# Shaping an antibody interface on mRNA interferase

An arginine on a strand of the target, mRNA interferase, gave this binding site its character, placing a positive charge beside a nonpolar patch of phenylalanine, valine and proline. The binder was an antibody Fv with a heavy chain (HC) and a light chain (LC), each numbered sequentially rather than by an antibody convention. Every structure and every verdict on binding here came from computation, not experiment.

Target sequence: MVKEITRGDIFFADLSPVTGSEQGGVRPVLIIQNDAGNTFAPTTIIAAITAKKTKKALPTHVAIKKEDAGVGSDSVILCEQVRTIDKVRLREKTGHLSPDIMKKVNLAIKKSLSI

Starting design: VH: EVQLVESGGGLVQPGGSLRLSCAASGFTFQYFRMNWVRQAPGKGLEWVGEIKSKNDGGTTHYAESVKGRFTISRDDSKNSLYLQMNSLKTEDTAVYYCARYQFILTENDRIVPALDPWGQGTTVTVSS VL: DIVMTQTPLSLSVTPGQPASISCKSSQSLLHSDGKTYFNWVLQKPGQSPQRLIYEDSNRASGVPDRFSGSGSGTDFTLKISRVEAEDVGVYYCMQSLSLITFGQGTKLEIK

Computed backbone of the complex, before any changes:
């Protein structure tokens, strides 16, 4: 069954293919690719999510509450850490961000890419 | 607040049927794999089965002790999980819990699988 | 099926003393994704089960730091450095690598 993927979705994804002694890593990600691409391409585009605290937030960081993301801790979307991944890396969907939060994400992506 | 509430337990004779419900609130139910776990009087926890989210294929898996007799279903529009129990046996007497399976991002930026939360349970008694 | 074996099945502890519970799985719970699919779960008297330790060592929110977990892929230990009256209940180990199975439970009592 093909997973349904929509911009603004939060998934846990396996970002590290393990070969030999390599460590695998399931991490939360935000889907930022447009929905035509999400429907028809074998890949999608994600931004990384972390619970690590920093002294100063970058303008490319968007804070989210654990309730918004369904991930168990208050987190930060790192809109400067963008990656294309194959859809097969996606595990569980845990959330979908509100339009208001996605407006902040859009601004953070624009700053990250100078557009 | 995140909450799971089971209902539908009761007294039933061997060979009978019963349908349990689990109502979810405080989270987006449709995204999560759900489980039934039971506990016979004075005994430990026993996993009964799971149902995956629709987005993950919607498939079910069961413990051997209940396979062919129990059916798990879900209604995402009603935020509800169901357990249909047929051909009940006295050894099916237990408190039945529903529980959500999820990956959790911890404060230490680690990712862990867990059953959380659990419901309060509903009691099924199978007795002649 | 993955079998989870707990020892001891019952533990009686004087308040303030340490306690230790072991769990062995019939196969490694370390997945190729780098995660260990193991939990400790506590059921206090008259209550539903609640999570205690994620994987082998990560305490759930609100769990006191006197609880600690450790382990390898097949051998897991839960330790309580100083048992208190509120710690009474039944402790279960659980695997979620292949379906879900629980250990038999360890009943912790005071005295």
């Amino acid at each position: 069954m093909v997973k349904e993927i929509t911009r603004g979705d939060i998934f846990f994804a396996d970002l590290s293919p393990v070969t030999g002694s390599e460590q695998g890593g399931v991490r939360p990600v935000l889907i930022i690719q447009n929905d035509a691409g999400n429907t028809f391409a074998p890949t999608t585009i994600i931004a990384a999510i972390t619970a690590k605290k920093t002294k100063k937030a970058l303008p490319t960081h968007v804070a989210i509450k654990k309730e918004d993301a369904g991930v168990g801790s208050d987190s930060v979307i790192l809109c400067e850490q963008v990656r294309t991944i194959d859809k097969v890396r996606l595990r569980e969907k845990t959330g979908h961000l509100s339009p208001d939060i996605m407006k902040k994400v859009n601004l953070a992506i624009k700053k990250s890419l100078s557009i | 607040e995140v909450q799971l509430v089971e209902s539908g337990g009761g007294l039933v004779q061997p060979g009978g049927s019963l349908r349990l419900s689990c109502a979810a609130s405080g989270f987006t139910f449709q995204y999560f794999r759900m489980n039934w776990v039971r506990q016979a009087p004075g005994k430990g926890l026993e996993w009964v089965g799971e149902i995956k989210s629709k987005n993950d294929g919607g498939t079910t898996h069961y413990a051997e002790s209940v396979k062919g007799r129990f059916t798990i279903s879900r209604d995402d529009s009603k935020n509800s999980l169901y357990l249909q129990m047929n051909s009940l046996k006295t050894e099916d007497t237990a408190v039945y819990y529903c529980a959500r399976y999820q990956f959790i991002l911890t404060e230490n930026d680690r990712i862990v699988p867990a059953l959380d939360p659990w419901g309060q349970g509903t009691t099924v008694t199978v007795s002649s | 099926d993955i079998v989870m074996t707990q020892t001891p099945l019952s533990l009686s502890v004087t308040p303030g003393q340490p306690a230790s519970i072991s769990c062995k799985s019939s196969q490694s719970l370390l997945h190729s994704d780098g995660k260990t699919y193991f939990n400790w779960v506590l059921q206090k008297p008259g209550q539903s089960p609640q999570r205690l330790i994620y994987e082998d060592s990560n305490r759930a929110s609100g769990v006191p730091d006197r609880f600690s977990g450790s382990g390898s892929g097949t051998d897991f230990t839960l330790k309580i450095s100083r048992v208190e009256a509120e710690d009474v209940g039944v402790y279960y180990c659980m695997q979620s690598l292949s379906l879900i199975t629980f250990g038999q439970g360890t009943k912790l009592e005071i005295k």

In the starting model, HC Phe103, Leu105, Asp109 and Ile111 of CDR-H3 covered a surface that included target Phe12, Arg27, Ala51 and Val71. HC Tyr31 of CDR-H1 lay along target Lys93, Thr94 and Gly95, while CDR-H2 reached toward the target's N-terminus and CDR-L1 met target Val26.

## 1. HC position 109

With lysine in place of HC Asp109, predicted affinity was far lower, and the starting design was kept. The aspartate had formed a salt bridge with target Arg27, hydrogen-bonded to target Thr50 and the Ala51 backbone, and rested against target Lys52. The mutant could not be placed reliably on the target, so its contacts were unknown. Reversing the charge probably removed these bonds and brought repulsion from the two basic neighbours.

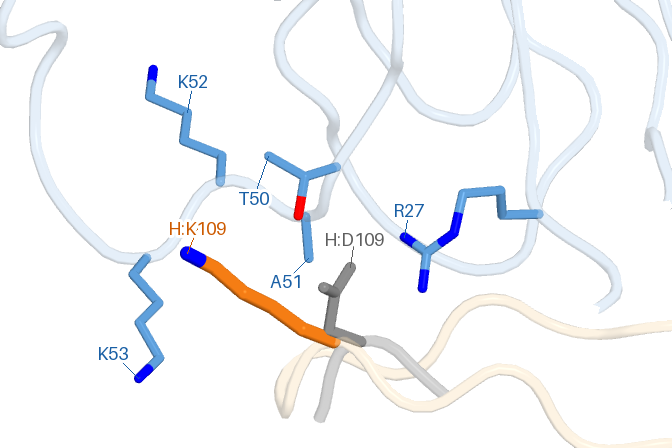
Lysine (orange) in place of HC Asp109 (gray), with target Arg27, Thr50, Ala51, Lys52 and Lys53 in blue. Dashes in these pictures mark polar contacts in a single prediction; the text goes by what most predictions agree on, which may be fewer bonds.

## 2. HC position 103

Leucine in place of HC Phe103 ranked better and was carried forward. The phenylalanine had contacted target Phe12 and Glu92, whereas leucine met only Phe12. Elsewhere, HC Phe32 reached target Gly70 and HC Leu105 reached target Thr50, although backbone hydrogen bonds to target Ser73 and Arg27 and a contact with target Lys3 disappeared. The smaller hydrophobic side chain may have let the neighbouring loops settle more comfortably.

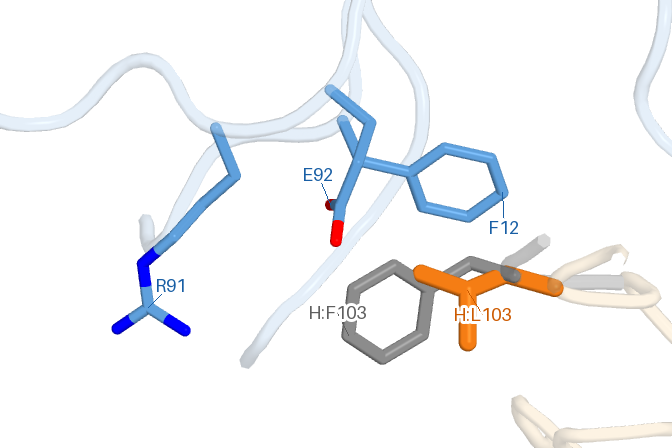
Leucine in place of HC Phe103, beside target Phe12, Arg91 and Glu92.

## 3. HC position 31

Glutamate in place of HC Tyr31 gave a poorer predicted binder than the best design so far. The tyrosine's contacts with target Lys93, Thr94 and Gly95 gave way to a salt bridge with target Lys3. The antibody moved on the target, HC Asp56 lost its own bridge to that lysine, and the recently gained contacts with target Gly70 and Thr50 vanished. An exchanged ion pair apparently could not make up for the ring's broad contact.

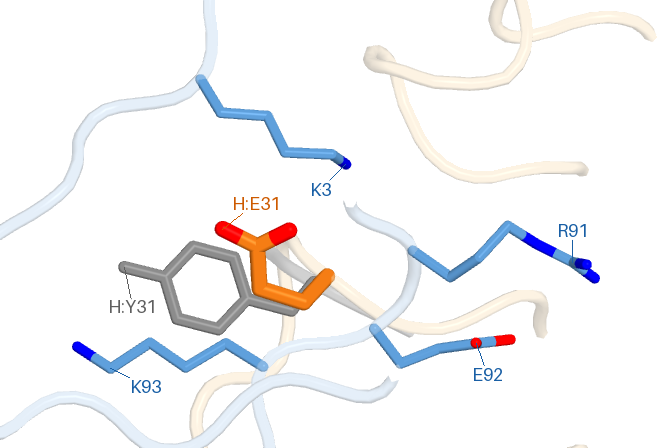
Glutamate in place of HC Tyr31, with the old binder overlaid on the new pose near target Lys3, Arg91, Glu92 and Lys93.

## 4. HC positions 31 and 103

A mutant with glutamate in place of HC Tyr31 and valine in place of HC Leu103 ranked worse and was set aside. This time the glutamate formed a salt bridge with target Lys93, but it no longer covered Thr94 and Gly95. Valine preserved the contact with target Phe12, and HC Ile104 gained one with target Gly72. The glutamate had already been unfavorable alone, so the valine's own effect remained unclear.

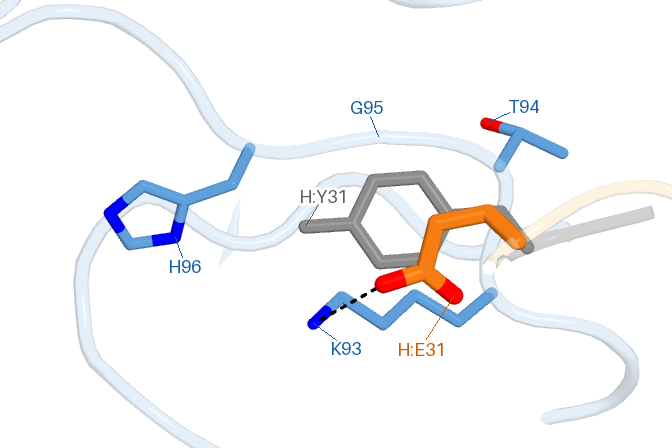
Glutamate in place of HC Tyr31, beside target Lys93, Thr94, Gly95 and His96.

## 5. HC positions 54 and 108

Asparagine in place of HC Lys54, together with tyrosine in place of HC Asn108, left predicted affinity about the same, and neither was retained. HC position 54 had no lasting contact before or after, and either residue at HC position 108 only grazed target Lys52. Both substitutions seemed too peripheral to alter the interface.

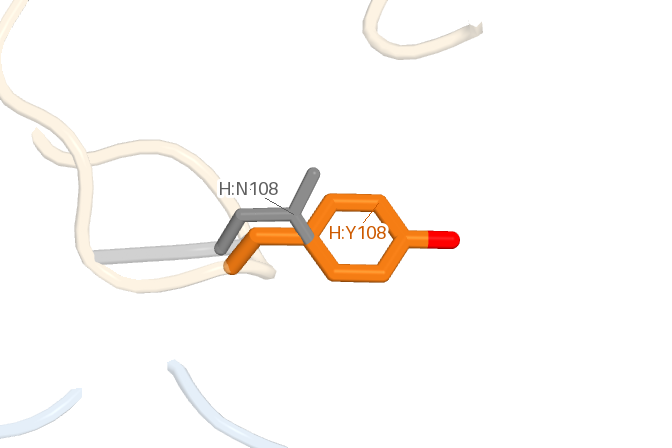
Tyrosine in place of HC Asn108, with no target residue near enough to show.

## 6. HC position 31

The mutant with glycine in place of HC Tyr31 was expected to be a weaker binder, so tyrosine stayed. Glycine gave up the stretch from target Lys93 to Gly95 and merely brushed Arg91 and Glu92. The antibody repositioned, regaining backbone hydrogen bonds to target Ser73 and Arg27 but losing the Lys3 salt bridge and contacts at Gly70 and Thr50. Since glycine added no charge, the missing ring was a plausible cause shared with the glutamate mutants.

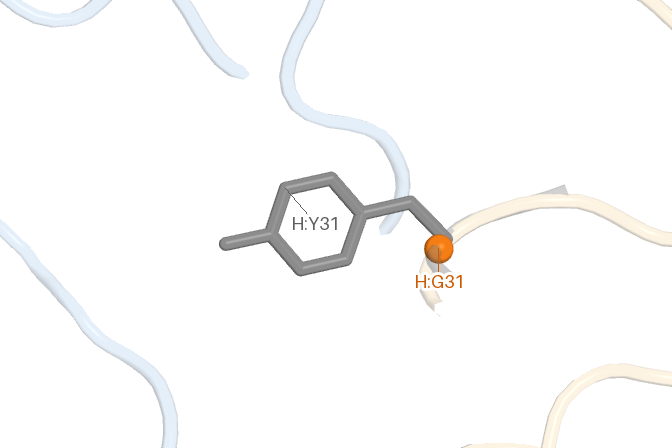
Glycine in place of HC Tyr31, with the old binder overlaid on the new pose and no target residue within drawing range.

## 7. HC position 105

Predicted affinity was lower with tyrosine in place of HC Leu105, and leucine was kept. Leucine had nestled among target Pro28, Thr50, Ala51 and Val71, its backbone hydrogen-bonded to Val71 and Ser73. Tyrosine held those bonds, reached target Phe12 and added hydrogen bonds to Arg27 and the Ile49 backbone. However, HC Asp109 lost its hydrogen bonds to target Thr50 and Ala51. The bulky ring appeared to make its contacts at the expense of a more valuable neighbour.

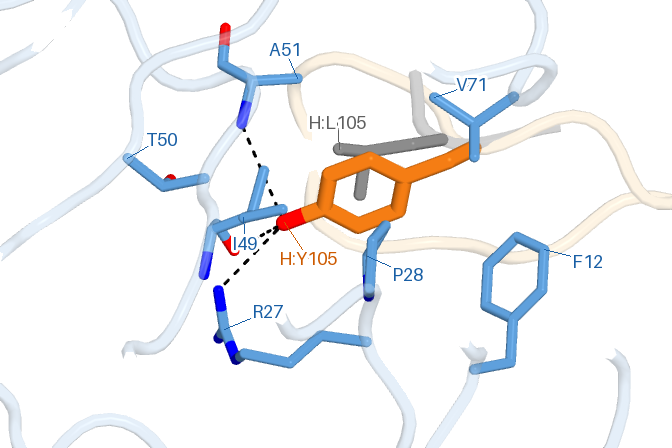
Tyrosine in place of HC Leu105, among target Phe12, Arg27, Pro28, Ile49, Thr50, Ala51 and Val71.

## 8. HC positions 28 and 108

Asparagine in place of HC Thr28 and arginine in place of HC Asn108 produced a better predicted binder, which became the best design so far. HC Asn28 lightly touched target Glu67, where threonine had made no stable contact. HC Arg108 skimmed target Lys52 as its predecessor had, and HC Ile104 came against target Gly72. These small differences did not clearly explain the gain, and neither substitution could be credited alone.

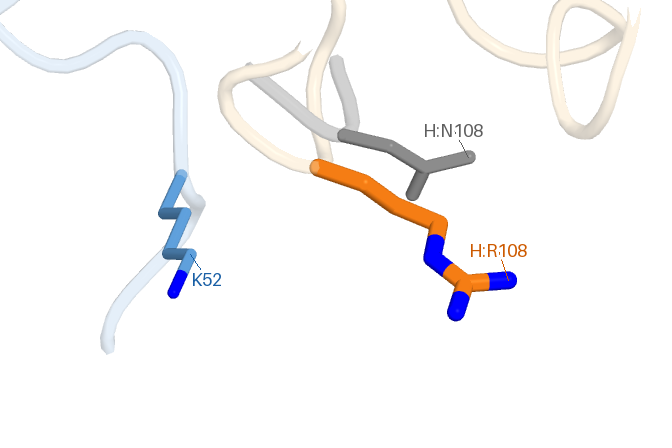
Arginine in place of HC Asn108, near target Lys52.

## 9. HC position 31 and LC position 35

Tryptophan in place of HC Tyr31, combined with tyrosine in place of LC Lys35, ranked worse, and both were dropped. Tryptophan covered target Lys93 to Gly95 and extended to His96. LC Tyr35 kept the lysine's contact with target Val26 and added a hydrogen bond to its backbone. Meanwhile, HC Phe32 left target Gly70, and target Glu67 lost a contact with HC Val2 and a salt bridge with HC Arg100. Those losses may have outweighed the local gains, though either substitution could have been responsible.

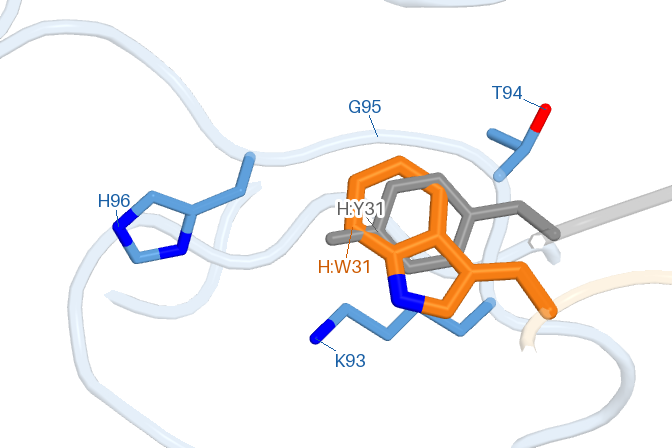
Tryptophan in place of HC Tyr31, along target Lys93, Thr94, Gly95 and His96.

## 10. HC position 111

Tyrosine in place of HC Ile111 made a far poorer predicted binder and was not kept. In the best design so far, isoleucine leaned on target Phe12, while tyrosine also reached Arg27 and Pro28. The antibody changed position, gaining a salt bridge from HC Arg33 to target Glu92 but losing contacts with target Glu67 and Gly72. There was probably too little room for a ring without disturbing the wider interface.

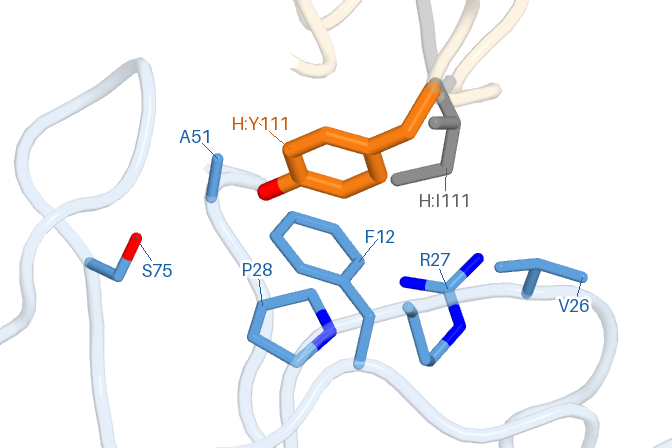
Tyrosine in place of HC Ile111, among target Phe12, Val26, Arg27, Pro28, Ala51 and Ser75.

## 11. HC position 105

With isoleucine in place of HC Leu105, the ranking was essentially unchanged, and leucine remained. Isoleucine lost the contact with target Thr50 but retained Pro28, Ala51 and Val71, along with the backbone hydrogen bonds. Unlike tyrosine, it left HC Asp109 undisturbed, suggesting that the pocket tolerated either aliphatic shape at this size.

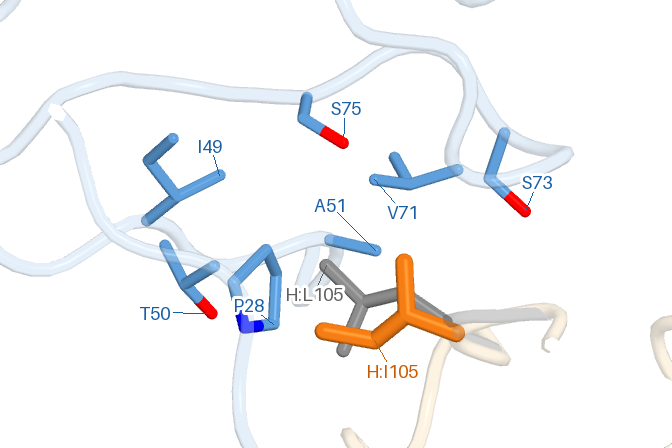
Isoleucine in place of HC Leu105, among target Pro28, Ile49, Thr50, Ala51, Val71, Ser73 and Ser75.

## 12. LC position 35

The mutant with isoleucine in place of LC Lys35 was expected to be a stronger binder and became the best design so far. Both side chains rested on target Val26, so the contacts alone did not explain the difference. Isoleucine may have suited the nonpolar valine better, or removing a positive charge near target Arg27 may have helped.

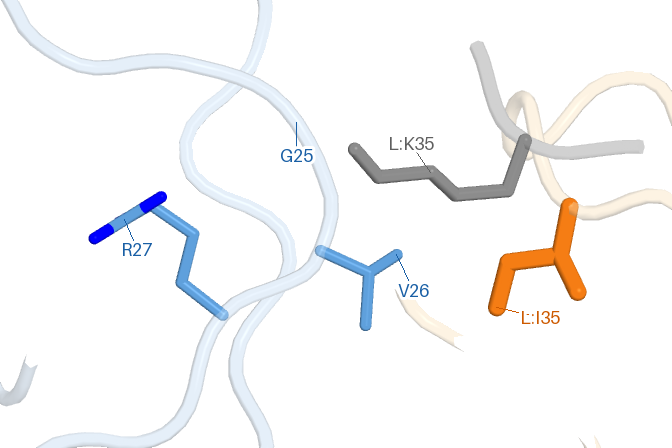
Isoleucine in place of LC Lys35, beside target Gly25, Val26 and Arg27.

## 13. HC position 56

Serine in place of HC Asp56 made no appreciable difference to predicted affinity and was not adopted. By this stage the aspartate had only faint contact with target Met1 and Glu92, and serine kept a similar touch on Glu92. There was apparently little to lose here.

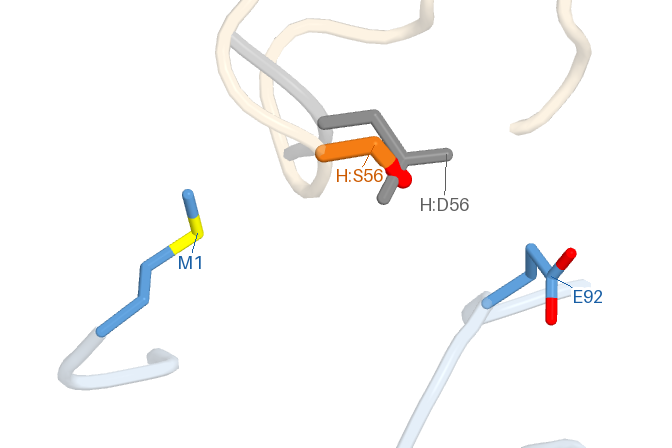
Serine in place of HC Asp56, near target Met1 and Glu92.

## 14. HC position 56

Tyrosine in place of HC Asp56 ranked about level with the best design so far, so aspartate stayed. The ring made fuller contact, lying against target Val2, Arg91 and Glu92, and HC Asn55 gained hydrogen bonds to the backbone of target Lys3 and Glu4. Contacts from HC Phe32, Ile104 and Leu105 to target Gly70, Gly72 and Thr50, respectively, were lost. The gains and losses seemed to cancel.

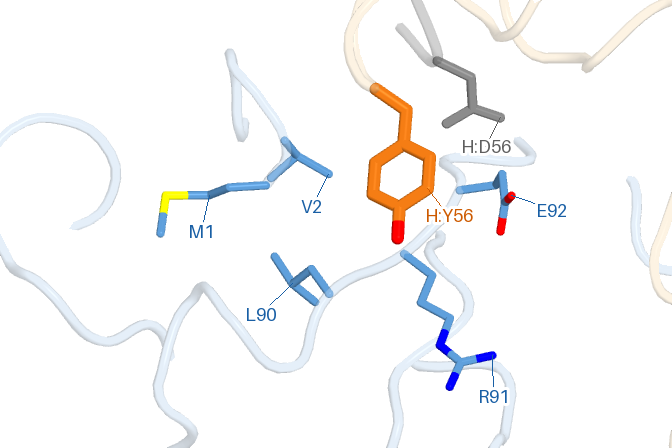
Tyrosine in place of HC Asp56, near target Met1, Val2, Leu90, Arg91 and Glu92.

## What this target wanted from a binder

The best design overall was mutant 12, which ranked far better than the start and had a confidently predicted interface. It carried asparagine in place of HC Thr28, leucine in place of HC Phe103, arginine in place of HC Asn108 and isoleucine in place of LC Lys35.

Final design: VH: EVQLVESGGGLVQPGGSLRLSCAASGFNFQYFRMNWVRQAPGKGLEWVGEIKSKNDGGTTHYAESVKGRFTISRDDSKNSLYLQMNSLKTEDTAVYYCARYQLILTERDRIVPALDPWGQGTTVTVSS VL: DIVMTQTPLSLSVTPGQPASISCKSSQSLLHSDGITYFNWVLQKPGQSPQRLIYEDSNRASGVPDRFSGSGSGTDFTLKISRVEAEDVGVYYCMQSLSLITFGQGTKLEIK

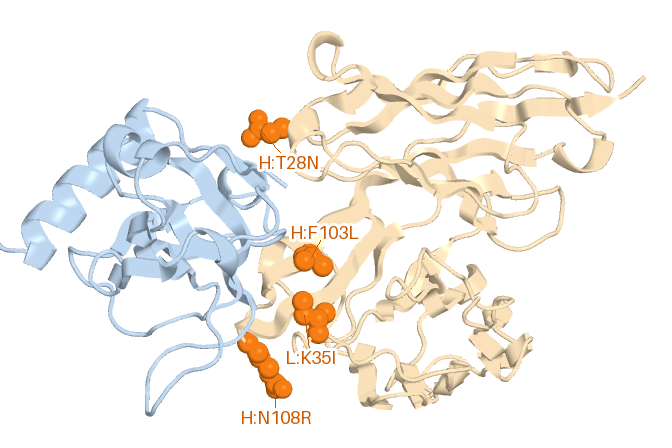
The final complex, with the target in pale blue, the binder in pale orange and the side chains that differ from the start as orange spheres.

The predictions favored aspartate at HC position 109, paired with target Arg27 and hydrogen-bonded to target Thr50 and Ala51. Around it they favored medium-sized aliphatic side chains: HC Leu103 and Ile111 against target Phe12, leucine or isoleucine at HC position 105 between target Pro28 and Val71, and LC Ile35 against target Val26. Tyrosine was the preferred residue among those tried at HC position 31, covering target Lys93 to Gly95. HC Asn28 and Arg108 were supported only as a pair, and HC position 56 tolerated varied chemistry.

The predictions disfavored lysine at HC position 109, removal of the ring at HC position 31, and the aromatic residues tried at HC positions 103, 105 and 111. Larger side chains often added local contacts while costing others elsewhere, so the favored residues were those that fitted their own patch and left the central interactions intact.